The target is a Knr4/Smi1-like domain-containing protein from Gammaproteobacteria.

Target sequence: MEWHVFSEAHEPLTDELVDGIEKVLRFTLPRDYVECVKRFHGGQPKDRTLSINVNGEPWGIGFGMLLTLDPLQSSENIINALVALRTHHQLPEHYLPIVVGGGGDYLCLDYSENSLLPKVVFYFHELGLPDGLFEVADSFSSLLGMLQEER

Starting minibinder sequence: MKKLRIIDGDKIVEVESDVKGEIKPQIVAIHIYIAQDAGDLQLYDENVEITKKELTVFVLDENDNELSSYRANVEKDKDGLFKKMKVDKLN

Here is the predicted structure of the unmutated complex.
Amino acid sequence: MEWHVFSEAHEPLTDELVDGIEKVLRFTLPRDYVECVKRFHGGQPKDRTLSINVNGEPWGIGFGMLLTLDPLQSSENIINALVALRTHHQLPEHYLPIVVGGGGDYLCLDYSENSLLPKVVFYFHELGLPDGLFEVADSFSSLLGMLQEER
Amino acid sequence: MKKLRIIDGDKIVEVESDVKGEIKPQIVAIHIYIAQDAGDLQLYDENVEITKKELTVFVLDENDNELSSYRANVEKDKDGLFKKMKVDKLN
């Protein structure tokens, strides 16, 4: 899969940072996500469109940017997104935003059923909760397998 | 267990950290984010487009001995979203 990283000052993430994130935020990050975000944080895949089922209807959503884990490299980071969503949009405690979409909504890891093997959901914040959460994929790797060329 | 003492003017917030090894600037930044989320820090003013704050953070061992210290410069918008954070080691 081809990726474009937007920042020329991009630095790879370290295992030490990943460990710190997991300990401070109290999330166990799935290995497939970790391997991807360490390399491509702050980036976007070339094939960035996916279709999800919203109440029986297909919705096209965009993979806008893979949020960084490092709050010192960019304000587009998972911690800033998590705090913003919890503070302003009532995001429950078992959800971790990892991707900002093209429309400014988020793809989140959903730990509500499994603390080690989270699913992926789309959070459309205008609908609030629970109506704004839509299942997308069983894993981060499955999410990436759904990505298609923009037409 | 290590402890971070975050100083914002007259306000002091202490949080425990179970991160092993040296606590690096990125981890300091994460703890500042979480302290705000917990309501322990007021880092923005809803009447100002961008609020700028300077924080001092001490990393302490279990006996309150200083292991390291940092200066954090934080910019937040009026909605409380962090626009920029810089963390510099002092010693």
């Amino acid at each position: 899969m081809e990726w474009h990283v937007f920042s020329e000052a991009h630095e790879p993430l370290t295992d030490e940072l990943v460990d710190g994130i997991e300990k401070v935020l109290r999330f166990t990050l799935p290995r497939d996500y970790v391997e991807c975000v360490k390399r491509f944080h702050g980036g976007q895949p070339k094939d960035r469109t996916l279709s999800i089922n919203v109440n029986g209807e297909p919705w096209g959503i965009g993979f806008g940017m893979l949020l960084t884990l490092d709050p010192l490299q960019s304000s587009e980071n998972i911690i800033n997104a998590l705090v913003a969503l919890r503070t302003h949009h009532q995001l429950p405690e078992h959800y971790l935003p990892i991707v900002v979409g093209g429309g400014g909504d988020y793809l989140c890891l959903d730990y509500s059923e499994n603390s080690l093997l989270p699913k992926v959901v789309f959070y459309f914040h205008e609908l609030g909760l629970p109506d704004g959460l839509f299942e997308v994929a069983d894993s981060f790797s499955s999410l990436l397998g759904m990505l298609q060329e923009e037409r | 267990m290590k402890k971070l003492r975050i100083i914002d003017g007259d306000k002091i917030v202490e949080v425990e950290s179970d991160v092993k090894g040296e606590i690096k600037p990125q981890i300091v930044a994460i703890h500042i984010y979480i302290a705000q989320d917990a309501g322990d820090l007021q880092l923005y003013d809803e009447n100002v487009e961008i609020t700028k704050k300077e924080l001092t953070v001490f990393v302490l061992d279990e006996n309150d001995n200083e292991l390291s210290s940092y200066r954090a410069n934080v910019e937040k918008d009026k909605d409380g979203l962090f626009k920029k954070m810089k963390v510099d080691k002092l010693n």

Every structure and binding outcome here is computed, and none has been measured.

## Mutant 1: A29K and K86F

Ala29, in the binder's first helix, rests against target Pro71 and Leu72, while binder Lys86, on a strand, has no lasting contact. Is predicted binding better after A29K and K86F, or not?

Result: Not. It is far worse, and the start remains the current lead. The mutant cannot be placed reliably on the target. A long, charged lysine may fit poorly where alanine sits, though either substitution could be responsible.

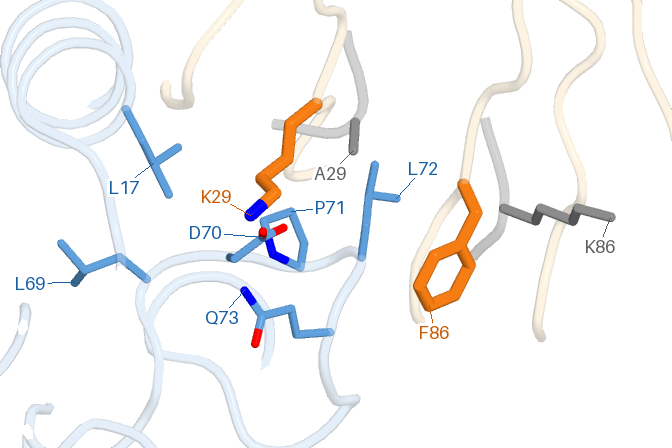
A29K and K86F laid onto the earlier design's pose near target Pro71 and Leu72, with old side chains gray, new ones orange and target residues blue. The close-ups each come from a single predicted structure, whose polar contacts are dashed; a bond that most other predictions lack is treated as absent in the text.

## Mutant 2: P25L and A29F

In the binder's helix, Pro25 only grazes target Leu72, and Ala29 meets target Pro71 and Leu72. Is the mutant with P25L and A29F predicted to outperform the current lead?

Result: No, it underperforms and is dropped. The binder shifts, neither new residue keeps a steady contact, and binder Gln26 and Ile30 lose target Asp70 and Pro71, respectively. Position 29 may have little room, although neither test changes it alone.

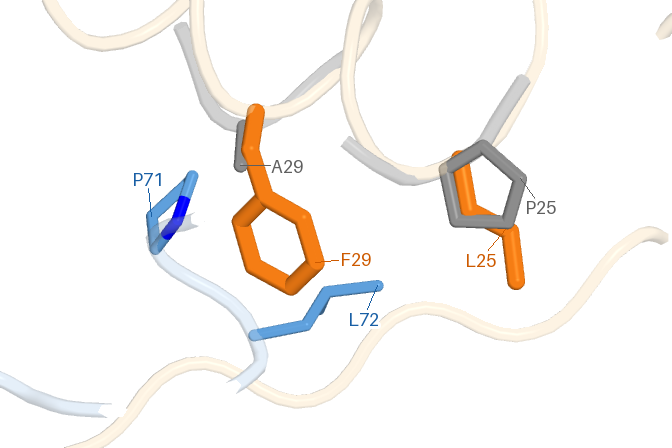
P25L and A29F beside target Pro71 and Leu72.

## Mutant 3: Y33R and D79R

The binder's helical Tyr33 lies against target Pro71, Ile79 and Asn80, and its loop residue Asp79 makes a backbone hydrogen bond to target His88. Which way does predicted binding move with Y33R and D79R?

Result: Downward, so the current lead stays. Arg33 keeps only target Ile79, Arg79 has no stable partner, and binder Ile34 loses target Leu25. A charge at 33 may suit this largely nonpolar patch poorly, but the loop change could also matter.

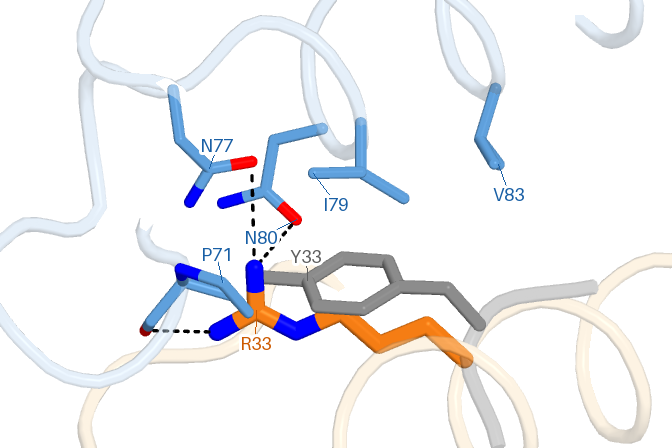
Y33R with target Pro71, Ile79 and Asn80.

## Mutant 4: K24Y and D37H

Binder Lys24, in a loop, touches target Glu16, and binder Asp37, in the helix, touches target Val83. What is the expected consequence of K24Y and D37H?

Result: Greatly reduced predicted binding, and neither is kept. No dependable bound arrangement emerges. Removing a positive charge near Glu16 could contribute, but there are no new contacts to judge by.

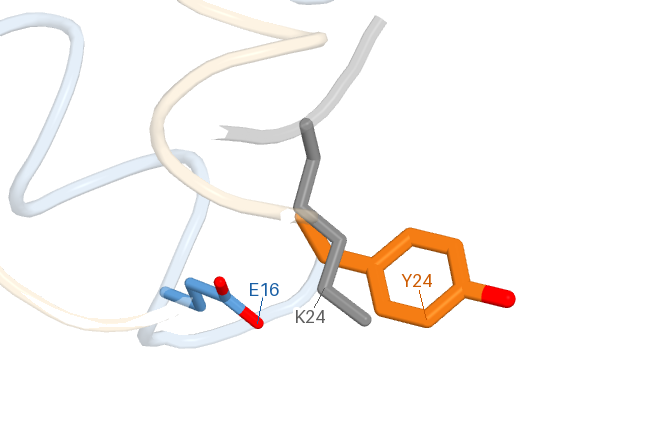
K24Y laid onto the earlier design's pose beside target Glu16.

## Mutant 5: Q26L

Gln26, early in the binder's helix, contacts target Leu17, Asp70 and Leu72 and hydrogen-bonds to Asp70. What, in brief, is the predicted effect of Q26L?

Result: Strongly negative, so Gln26 stays. Leucine reaches the same neighbors, but its side chain cannot hydrogen-bond, and the binder shifts. A polar amide probably suits the charged Asp70 better than a hydrocarbon does, whether or not that particular bond forms.

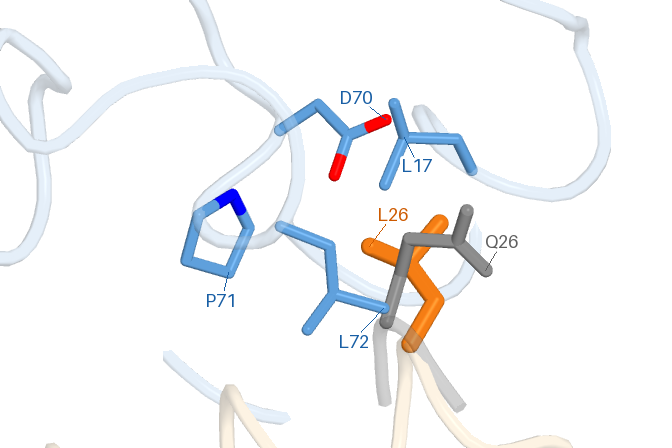
Q26L among target Leu17, Asp70 and Leu72.

## Mutant 6: I27Y and D79E

The binder's helical Ile27 covers target Gly20, and its Asp79 bonds through the backbone to target His88. Is modelled binding better after I27Y and D79E?

Result: No, it is worse, and both are discarded. Tyr27 still covers Gly20 and adds a hydrogen bond to the backbone of target Glu16. However, Glu79 merely touches His88, and binder Gln26 loses its bond to target Asp70. The larger ring may disturb how the helix sits.

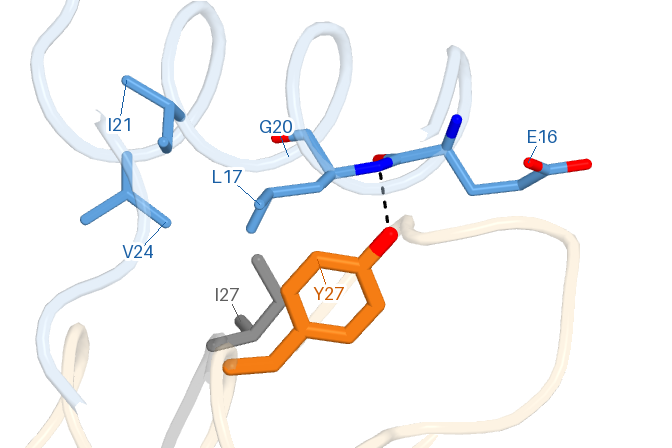
I27Y near target Glu16 and Gly20.

## Mutant 7: Y33L

Binder Tyr33 spans target Pro71, Ile79 and Asn80. Is the Y33L mutant expected to outperform the current lead?

Result: Yes, it is predicted to bind better and becomes the current lead. Leu33 touches only target Ile79, which binder Ile34 now reaches too. A compact nonpolar side chain may let the helix settle against that residue. Binder Gln26 loses its hydrogen bond to target Asp70, so that bond appears dispensable here.

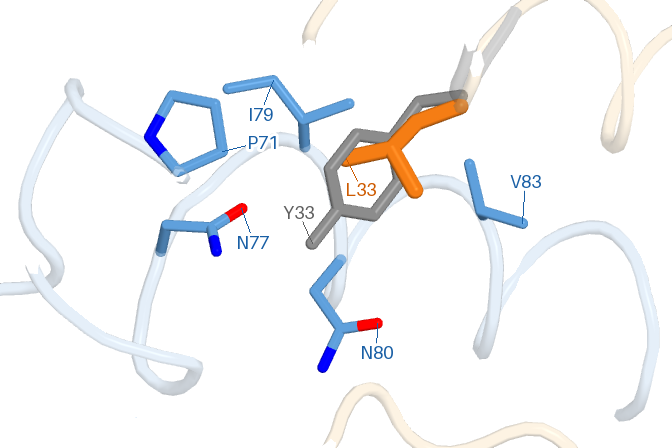
Y33L with target Pro71, Ile79 and Asn80.

## Mutant 8: I34M and D37Q

In the current lead's helix, Ile34 contacts target Leu25 and Ile79, while Asp37 meets target Val83 and forms a salt bridge with target Arg86. In which direction do I34M and D37Q move predicted binding?

Result: Upward, and both are carried forward. Met34 contacts target Leu25 and Leu82, and Gln37 stays against Val83 and Arg86 without the salt bridge. Flexible methionine may fit the leucines better, or neutral glutamine may be easier to bury beside valine; their contributions cannot be separated.

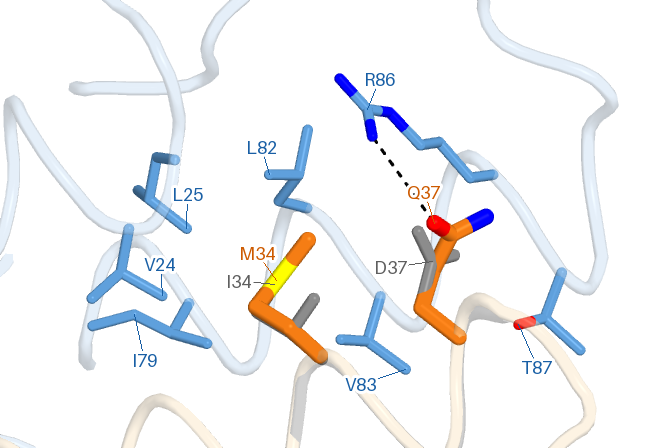
I34M and D37Q with target Leu25, Leu82, Val83 and Arg86.

## Mutant 9: I30W and H31I

Midway along the binder's helix, Ile30 nestles among target Ile21, Val24, Pro71 and Ile79, and His31 touches target Val24. What is the computed consequence of I30W and H31I?

Result: Reduced predicted binding, so neither is adopted. Ile31 keeps Val24, while Trp30 adds target Leu25, Leu69 and Ile78, with a hydrogen bond to the Leu69 backbone. Yet binder Met34 loses target Leu82, and binder Gln37 loses target Arg86. The bulky ring may gain its contacts at the expense of the next helical turns.

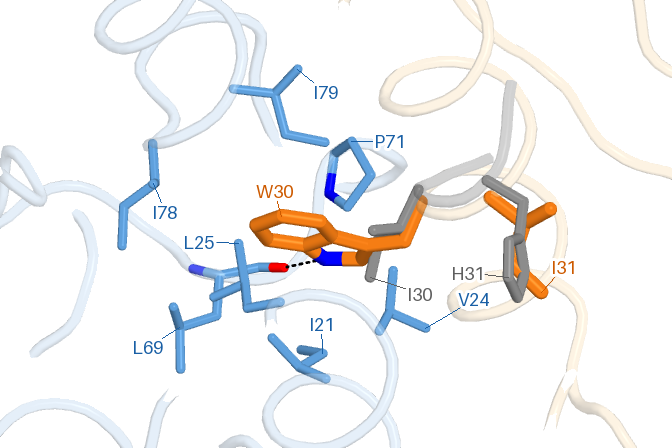
I30W and H31I near target Ile21, Val24, Leu69 and Ile79.

## Mutant 10: D79E and L81F

In the binder's loop, Asp79 makes its backbone bond to target His88 and Leu81 leans on target Ala84. What is the predicted effect of D79E and L81F?

Result: Neutral, and the current lead stands. Glu79 and Phe81 preserve those same contacts, suggesting that the extra bulk finds nothing useful to do.

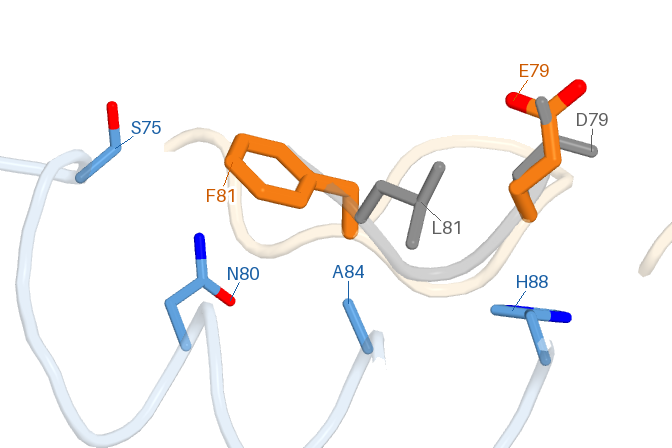
L81F and D79E beside target Ala84 and His88.

## Mutant 11: I30F and Q37W

Binder Ile30 occupies the nonpolar patch around target Ile21 and Ile79, and binder Gln37 lies against target Val83 and Arg86. Is predicted binding better after I30F and Q37W?

Result: No, it is far worse, and the pair is dropped. Phe30 adds target Leu25, Leu69 and Ile78, and Trp37 keeps the old partners. Binder Gln26 regains its bond to target Asp70, but binder Ala29 and Met34 lose target Leu72 and Leu82, respectively. Crowding at 30 is again plausible, though Trp37 may share the blame.

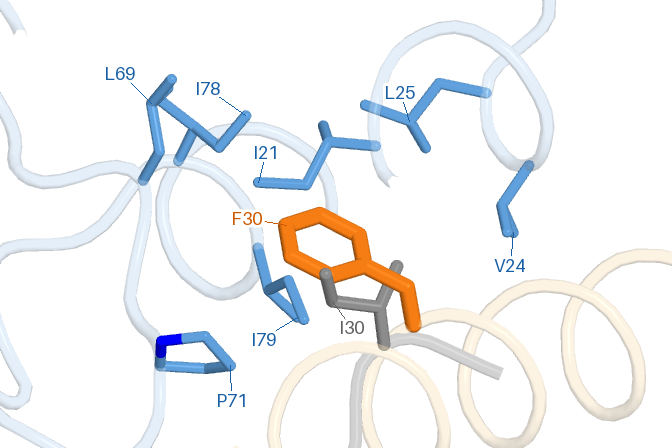
I30F among target Ile21, Leu25, Leu69 and Ile79.

## Mutant 12: D79L

Binder Asp79 holds target His88 through a backbone hydrogen bond. Is the D79L mutant predicted to outperform the current lead?

Result: No, it performs on par and is not kept. Leu79 makes the same bond, so the negative charge seems unnecessary.

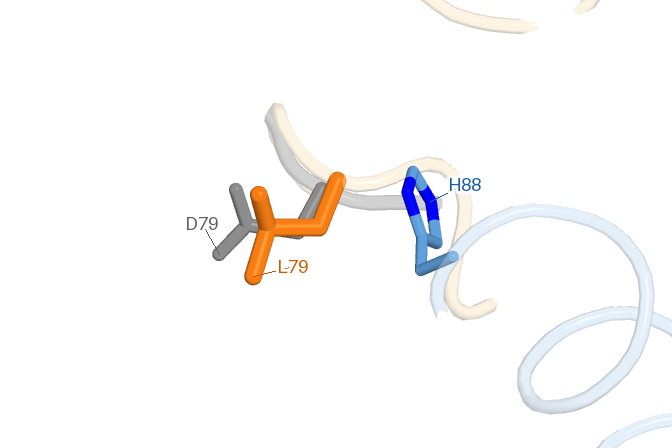
D79L next to target His88.

## Mutant 13: I30V and K76I

Binder Ile30 contacts target Ile21, Val24, Pro71 and Ile79, whereas binder Lys76, on a strand, has no consistent target partner. Which way does computed binding go with I30V and K76I?

Result: Upward, making this the current lead. Val30 keeps the same partners, and Ile76 still has none. Binder Leu33 gains target Asn80 and binder Met34 gains target Ile79, while the binder's loop loses contacts with target Ala84 and Ser75. The smaller valine may seat the helix better, although an indirect effect of K76I cannot be excluded.

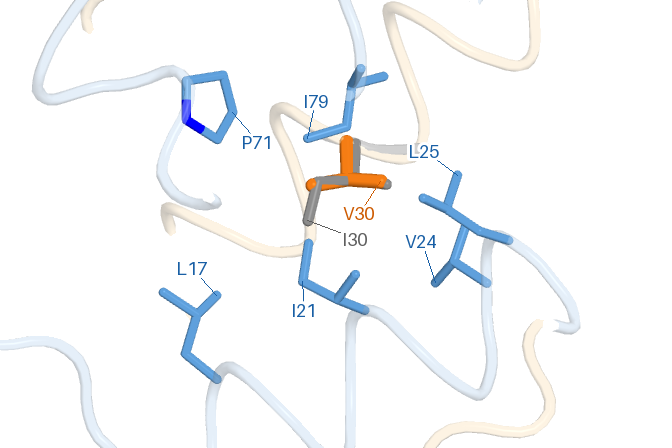
I30V among target Ile21, Val24, Pro71 and Ile79.

## Mutant 14: D79E

The current lead's Asp79 still has its backbone bond to target His88. What is the consequence of D79E alone?

Result: Essentially unaltered predicted binding, so Asp79 stays. Glu79 retains the bond, as is reasonable for an interaction made by the main chain.

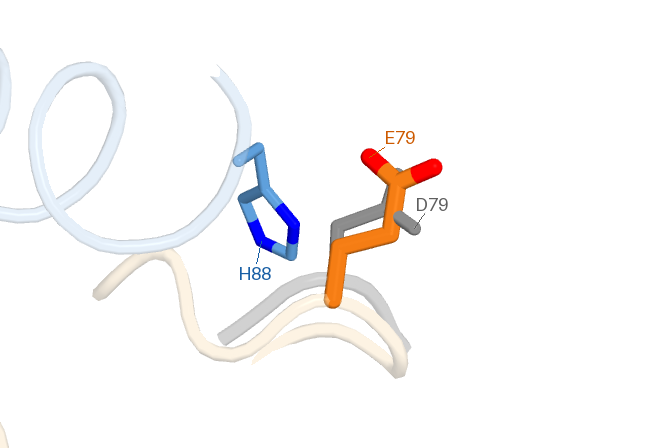
D79E next to target His88.

## Mutant 15: V19Y and H31Y

Binder Val19, in a loop, brushes target Gly20, Lys23 and Val24, and binder His31 rests on target Val24. How do V19Y and H31Y affect predicted binding?

Result: Neutral, and neither is retained. Tyr19 hydrogen-bonds to target Asp19 and lies against Gly20 and Lys23, while Tyr31 keeps Val24. Losses may offset the gains: binder Asp18, Val30 and Met34 no longer pack against target Lys23, Ile21 and Ile79, respectively.

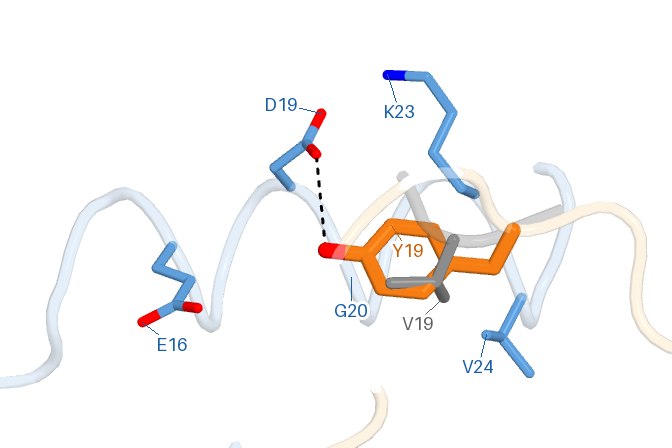
V19Y with target Asp19, Gly20 and Lys23.

## What the predictions favor

The best design overall is mutant 13, which carries I30V, Y33L, I34M, D37Q and K76I. Its interface is modelled with confidence, and it is predicted to bind far better than the start.

Final sequence: MKKLRIIDGDKIVEVESDVKGEIKPQIVAVHILMAQQAGDLQLYDENVEITKKELTVFVLDENDNELSSYRANVEIDKDGLFKKMKVDKLN

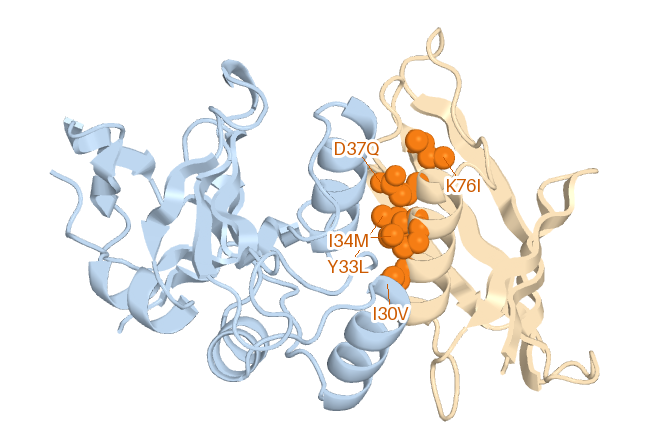
The final complex, with the target pale blue, the binder pale orange and side chains that differ from the start as orange spheres.

The predictions favor a binder helix that lays modestly sized nonpolar side chains on the target's hydrophobic surface. Binder Ala29 meets target Pro71 and Leu72, while binder Val30, Leu33 and Met34 surround target Ile79. Glutamine suits both ends of this stretch, at binder positions 26 and 37, where nonpolar target residues adjoin the charged Asp70 and Arg86.

Around the helix, binder Asp18 and Lys24 form modelled salt bridges with target Arg26 and Glu16, respectively. Binder positions 79 and 82 supply backbone hydrogen bonds to target His88 and Asn80, with aspartate, glutamate and leucine all tolerated at 79.

The clearest thing to avoid is leucine at binder position 26. Paired substitutions also argue, less directly, against large side chains at 29, aromatic rings at 27 and 30, arginine at 33, and K24Y together with D37H. Overall, the predictions favor an even fit along the helix over extra contacts from one bulky residue.